# Nanobody design against a Geodermatophilaceae endonuclease/exonuclease/phosphatase family protein

Target sequence: MALYTAKFPGSRSYEAEIDRAVDWIEAASGEGPVVLAGDFNSPITTTQKQYDQVARRLDNLGLVDVYRTARDLEHGEPPVEATYYHHRRRERGFHIDHIWLPADWADGAKVDVGDFDTWIAPGLSDHVPVTAHLDDSRFMATL

Starting nanobody, numbered sequentially along the chain: EVQLVESGGGLVQAGGSLRLSCVASGITLGNYILAWYRQPPGNERDWVATILGFQAAYADSVKGRFTVSRDNAKNTLYLQMNSLEPEDTATYYCWDDEREIWGQGTLVTVSS

Every structure and effect reported here was computed by prediction, and none was measured.

## Trial 1

With Ile33→Thr + Gly53→Arg + Ala57→Thr, predicted binding fell sharply. In the parent, CDR1 residue Ile33 had rested on target His86. In CDR2, Ala57 had met target Arg92 and Phe94, while Gly53 grazed target Ser42, Thr45 and Thr46. The variant could not be placed reliably, and the loss could not be assigned to one replacement.

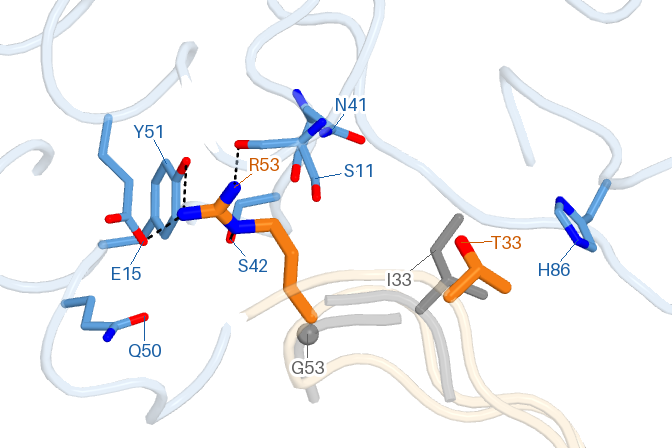
Gly53→Arg and Ile33→Thr near target Asn41, Ser42, Tyr51 and His86, with old side chains gray, new ones orange and target residues blue. In every panel, a dashed line is a polar contact in that particular model; a bond that most other predictions lack is treated as absent in the text.

## Trial 2

Relative to the parent, Tyr32→Arg + Ala57→Ser + Tyr58→Leu weakened the predicted association. Binder Tyr32 had made no steady contact and Tyr58 had only brushed target Glu91. Of the three, only Ala57 had been well engaged, so a hydroxyl beside target Phe94 may have been unwelcome, but no dependable pose emerged to support this.

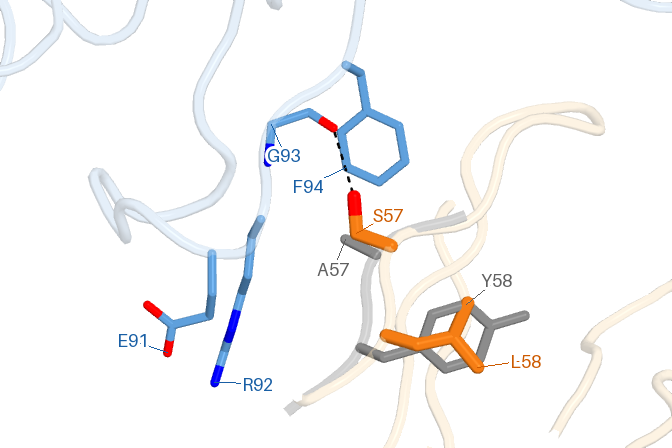
Ala57→Ser and Tyr58→Leu beside target Glu91, Arg92 and Phe94.

## Trial 3

The computed effect of Phe54→Leu + Ala57→Ile was strongly unfavorable. The parent's Phe54 had lain against target Thr45. Isoleucine may have been too bulky where alanine fitted against target Arg92 and Phe94, though the pose was uncertain and losing the aromatic ring could also have mattered.

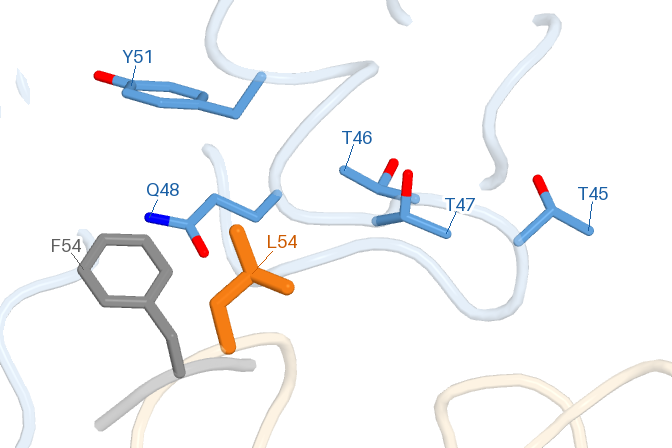
Phe54→Leu with target Thr45, Thr46, Gln48 and Tyr51.

## Trial 4

With Leu52→Tyr + Phe54→Ile + Asp97→Glu, the modelled complex stayed about as strong as before. Binder Tyr52 kept leucine's contacts with target Tyr84, Phe94 and Ile96 and added packing and a hydrogen bond with target Asn41. Ile54 met target Pro43 and Gln48 instead of Thr45. In CDR3, Glu97 lay against target His86 without aspartate's hydrogen bond. Gains and losses may have cancelled, and the starting design remained the parent.

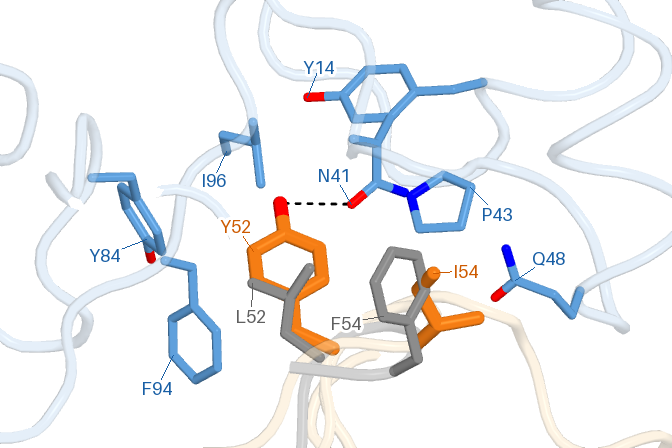
Leu52→Tyr and Phe54→Ile among target Asn41, Pro43, Gln48, Tyr84, Phe94 and Ile96.

## Trial 5

After Tyr32→Glu + Ile33→Pro, predicted binding stayed put. Neither side chain at binder position 32 engaged the target steadily, and proline covered target His86 as isoleucine had. A compact nonpolar ring seemed sufficient there, but neither replacement was kept from this trial.

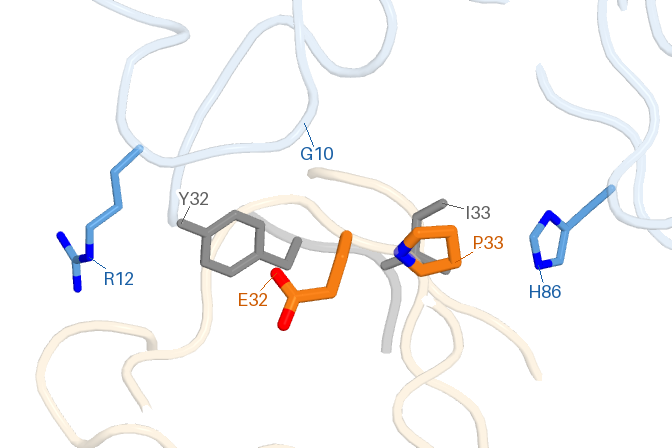
Ile33→Pro and Tyr32→Glu near target Gly10, Arg12 and His86.

## Trial 6

Compared with the parent, Thr50→Tyr greatly weakened the modelled association. Binder Thr50, in CDR2, had sat against target Phe94. The variant had no trustworthy pose, plausibly because a large ring could not fit in the space threonine had occupied.

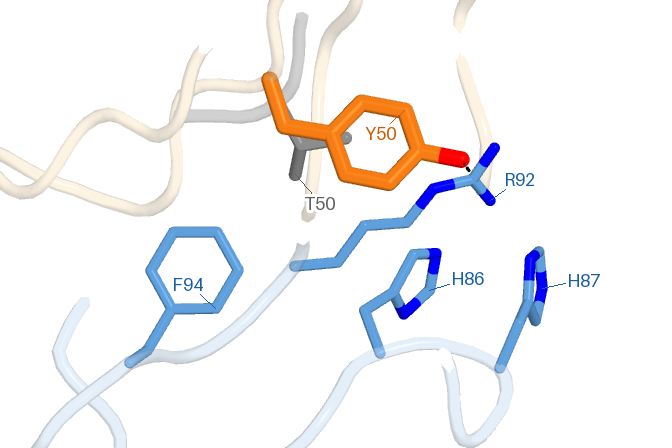
Thr50→Tyr beside target His86, His87, Arg92 and Phe94.

## Trial 7

The predicted effect of Ile33→Pro + Leu52→Tyr + Gly53→Leu was favorable, and this variant became the parent. Binder Pro33 kept the contact with target His86, against which binder Asp97 now also packed. Tyr52 again added a hydrogen bond to target Asn41. Leu53 reached target Asn41 and Ile96, where glycine had offered no side chain. Filling that space was a plausible benefit, since the other two replacements had appeared in neutral trials, but no variant isolated it.

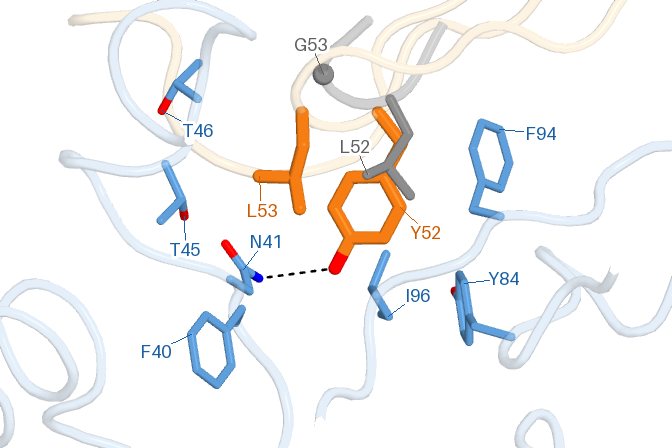
Leu52→Tyr and Gly53→Leu among target Phe40, Asn41, Tyr84, Phe94 and Ile96.

## Trial 8

Owing to Tyr52→Ile, the modelled complex weakened greatly. Isoleucine still touched target Tyr84 and Phe94 but lost Asn41 and Ile96. Its neighbors also loosened: binder Leu53 left target Ile96, and binder Phe54 lost its packing and backbone hydrogen bond with target Thr46. A side chain that branches close to the backbone may have unsettled this stretch of CDR2.

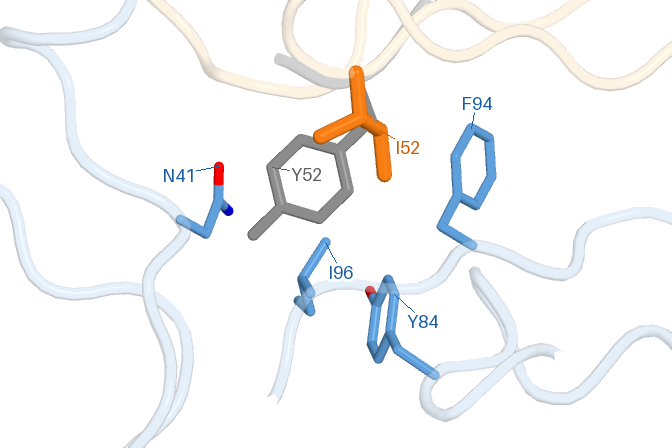
Tyr52→Ile with target Asn41, Tyr84, Phe94 and Ile96.

## Trial 9

With Glu100→Gln, computed binding held level. This CDR3 position had no steady target contact in either form, so its charge seemed to matter little. Binder Asn31 gained packing on target Thr46 without evident benefit, and the parent was retained.

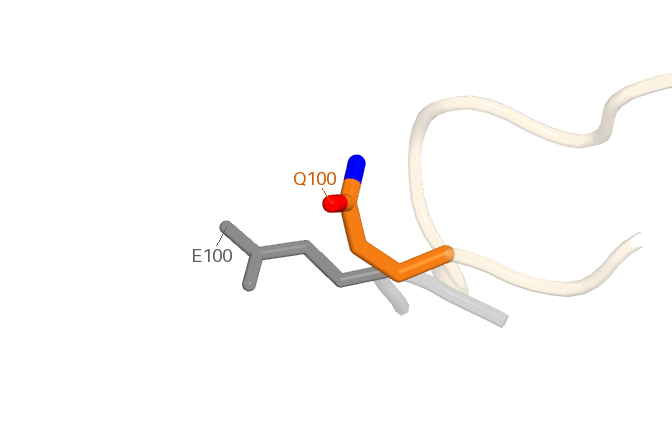
Glu100→Gln, with no target residue close enough to be drawn.

## Trial 10

Relative to the parent, Asn31→Gln + Asp97→Asn severely weakened the predicted association and left the pose unresolved. Binder Asn31, in CDR1, had hydrogen-bonded to target Asn41, Ser42 and Thr46 and packed against Ser42 and Pro43. Binder Asp97 had hydrogen-bonded to target His86 and His87. Lengthening one side chain or neutralizing the other could have disturbed these polar contacts.

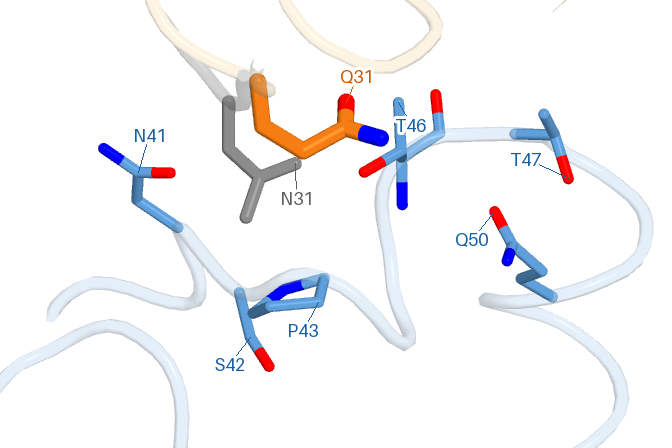
Asn31→Gln laid onto the parent's pose, near target Asn41, Ser42, Pro43 and Thr46.

## Trial 11

The effect of Gln55→Leu on predicted binding was heavily unfavorable, with no reliable placement. Binder Gln55, in CDR2, had packed against target Phe94 and His95 and hydrogen-bonded to the His95 backbone. Leucine is similar in size but its side chain cannot form that bond, suggesting that the amide helped anchor the loop.

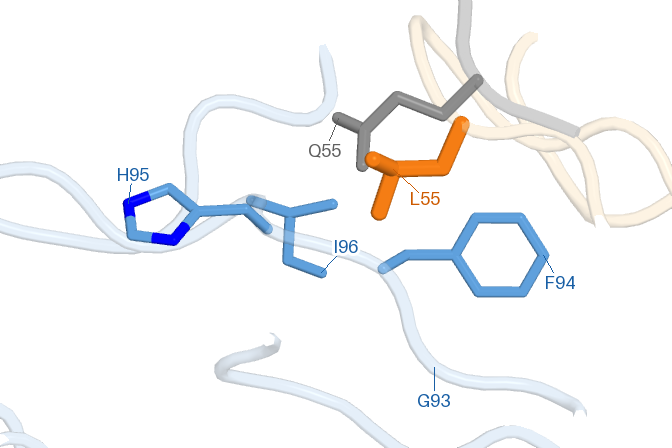
Gln55→Leu laid onto the parent's pose, beside target Phe94, His95 and Ile96.

## Trial 12

Owing to Asn31→Lys + Leu53→Met, the modelled complex strengthened, and both replacements were carried forward. Binder Lys31 gave up asparagine's hydrogen bonds to target Ser42 and Thr46, kept its backbone bond to Asn41 and formed a salt bridge with Glu15. Met53 retained target Asn41 and Ile96 and also reached Phe40 and Tyr51, as suits a long, flexible, nonpolar side chain. Framework residue Asn72 gained a hydrogen bond to target Thr46. Either replacement could have supplied the gain.

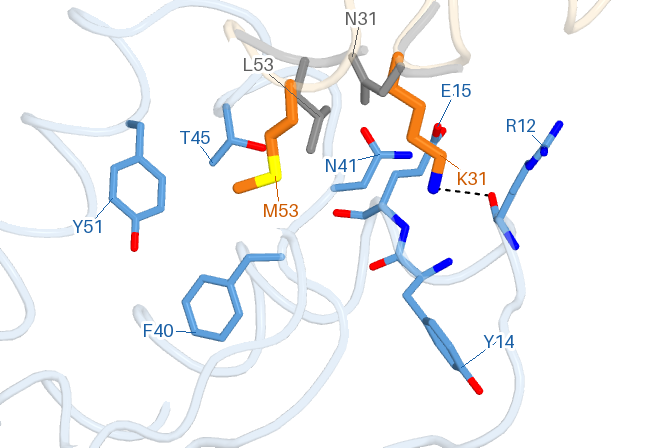
Asn31→Lys and Leu53→Met among target Glu15, Phe40, Asn41 and Tyr51.

## Trial 13

After Tyr32→Ser + Pro33→Ser + Phe54→Trp, predicted binding dropped steeply. Binder Trp54 reproduced phenylalanine's contacts with target Thr46, Thr47, Gln48 and Tyr51. The differences lay in CDR1: Ser32 lost the contact tyrosine made with target Arg12 in this parent, and Ser33 traded packing on target His86 for a hydrogen bond. Binder Lys31 also lost packing on target Glu15, Asn41 and Ser42. The serines may have loosened the loop, although tryptophan could not be cleared.

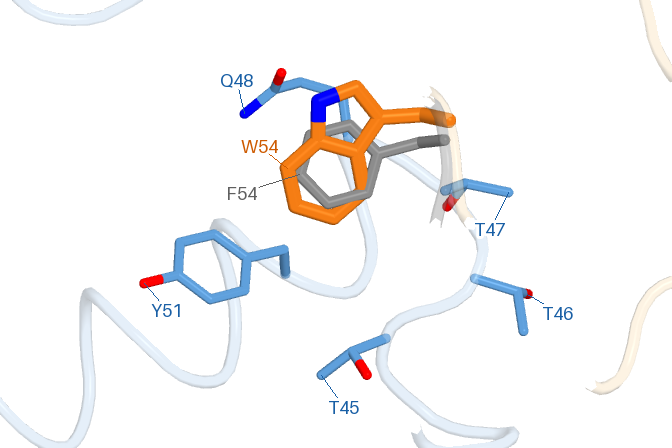
Phe54→Trp beside target Thr46, Thr47, Gln48 and Tyr51.

## Trial 14

Compared with the parent, Tyr52→Leu strengthened the predicted association, and this return to the starting residue was kept. Leucine packed against target Tyr84, Phe94 and Ile96 but no longer reached Asn41. Binder Lys31 lost its salt bridge to target Glu15, and binder Asp97 its hydrogen bond to target His86. These losses did not explain the gain, but suggested that the three polar links were dispensable. Unlike isoleucine, leucine preserved the contact with target Ile96.

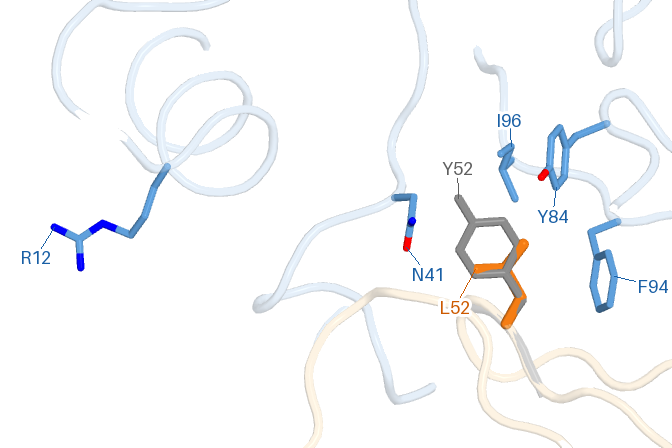
Tyr52→Leu with target Asn41, Tyr84, Phe94 and Ile96.

## Trial 15

The computed effect of Asp97→Thr was markedly unfavorable. The parent's Asp97 only skimmed target His86 and His87, whereas threonine packed against His86, so the contacts did not account for the loss. A negative charge near the histidines may have mattered, consistent with glutamate being tolerated in trial 4.

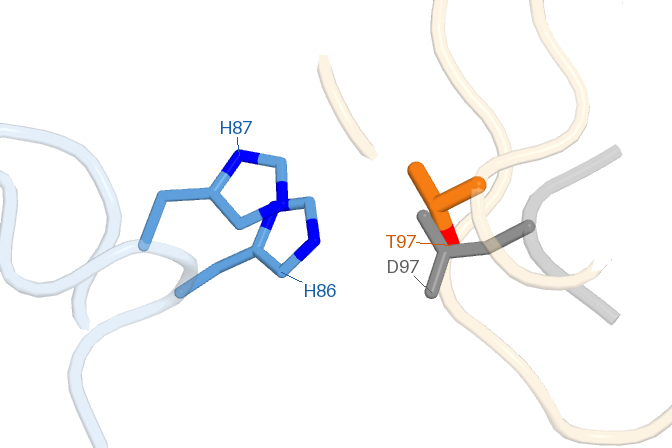
Asp97→Thr beside target His86 and His87.

## Trial 16

Owing to Lys31→Tyr, the modelled complex became much weaker. Lysine had lain along target Tyr14, Asn41, Ser42 and Pro43, with a backbone hydrogen bond to Asn41. Tyrosine instead engaged target Gly10, Tyr14 and Glu15, and the pose shifted, bringing binder Thr28 and Leu29 to target Arg12. Meanwhile binder Met53 lost target Phe40 and Ile96, and binder Phe54 lost target Thr47. The new CDR1 contacts apparently came at the expense of CDR2 packing.

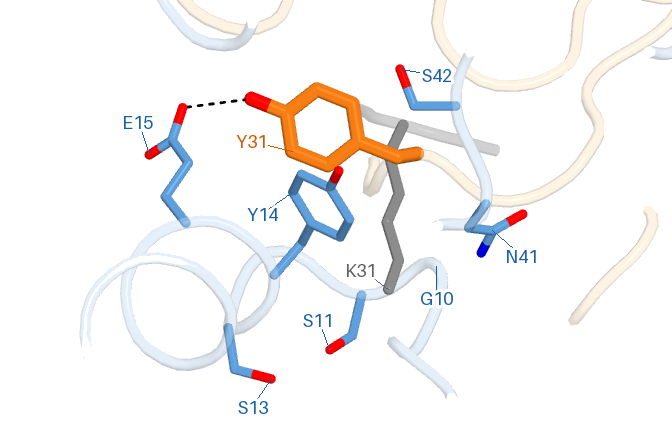
Lys31→Tyr near target Gly10, Tyr14, Glu15 and Asn41.

## Trial 17

With Gly30→Asn + Tyr58→Arg + Asp97→His, predicted binding fell a long way and the pose became uncertain. None of the original residues had been firmly engaged: binder Gly30 grazed target Thr46, Tyr58 had no steady contact, and Asp97 lightly touched target His86 and His87. Removing the acid again was one possible cause, but the replacements were not separated.

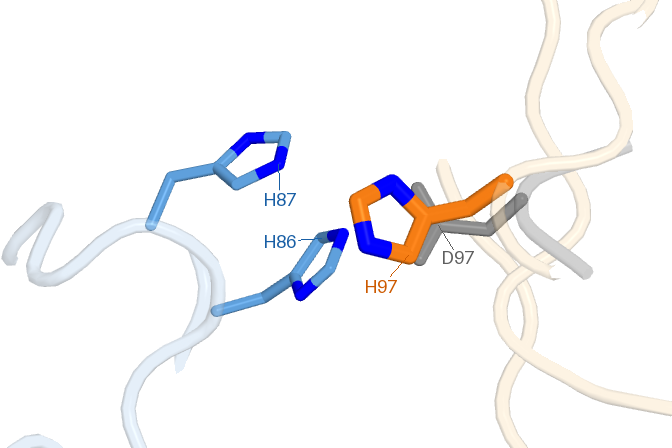
Asp97→His laid onto the parent's pose, beside target His86 and His87.

## The final design and what the target favors

The best design came from trial 14 and differed from the start by Asn31→Lys + Ile33→Pro + Gly53→Met. It had a confidently modelled interface and was predicted to bind far better than the starting nanobody.

Final sequence: EVQLVESGGGLVQAGGSLRLSCVASGITLGKYPLAWYRQPPGNERDWVATILMFQAAYADSVKGRFTVSRDNAKNTLYLQMNSLEPEDTATYYCWDDEREIWGQGTLVTVSS

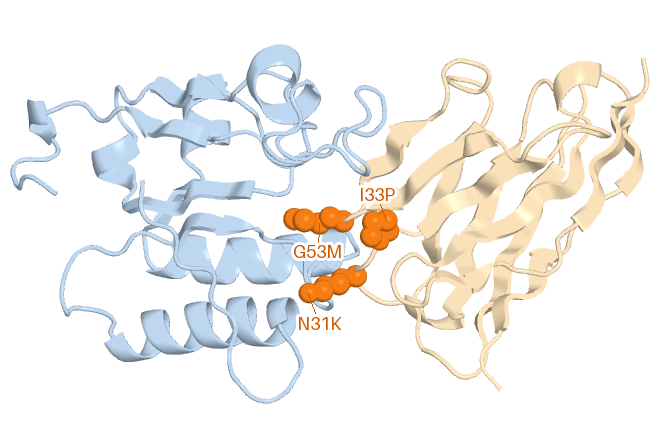
The whole final complex, with the target pale blue, the binder pale orange and side chains that differ from the start as orange spheres.

The predictions favored an interface carried mainly by CDR2 against target loops. Around target Phe94, they favored small binder residues at 50 and 57, leucine at 52 reaching target Tyr84 and Ile96, and glutamine at 55 bonding to the target His95 backbone. Binder Met53 supplied flexible nonpolar bulk against target Phe40, Tyr51 and Ile96, while Phe54 covered target Thr46 to Gln48 and Tyr51 and made a backbone bond with Thr46.

Around this core, the favored design placed binder Lys31 along target Tyr14 and Asn41 to Pro43, compact Pro33 on target His86, and an acid at 97 near target His86 and His87. The framework contributed Trp47 against target Glu91 and Arg92, and Arg70 and Asn72 at target Thr46, though these were never varied.

Single replacements argued against tyrosine at binder positions 31 and 50, isoleucine at 52, leucine at 55 and threonine at 97. Replacing Ala57 also looked risky, but was tried only in combinations. Overall, the predictions favored preserving CDR2 packing over adding polar contacts around it.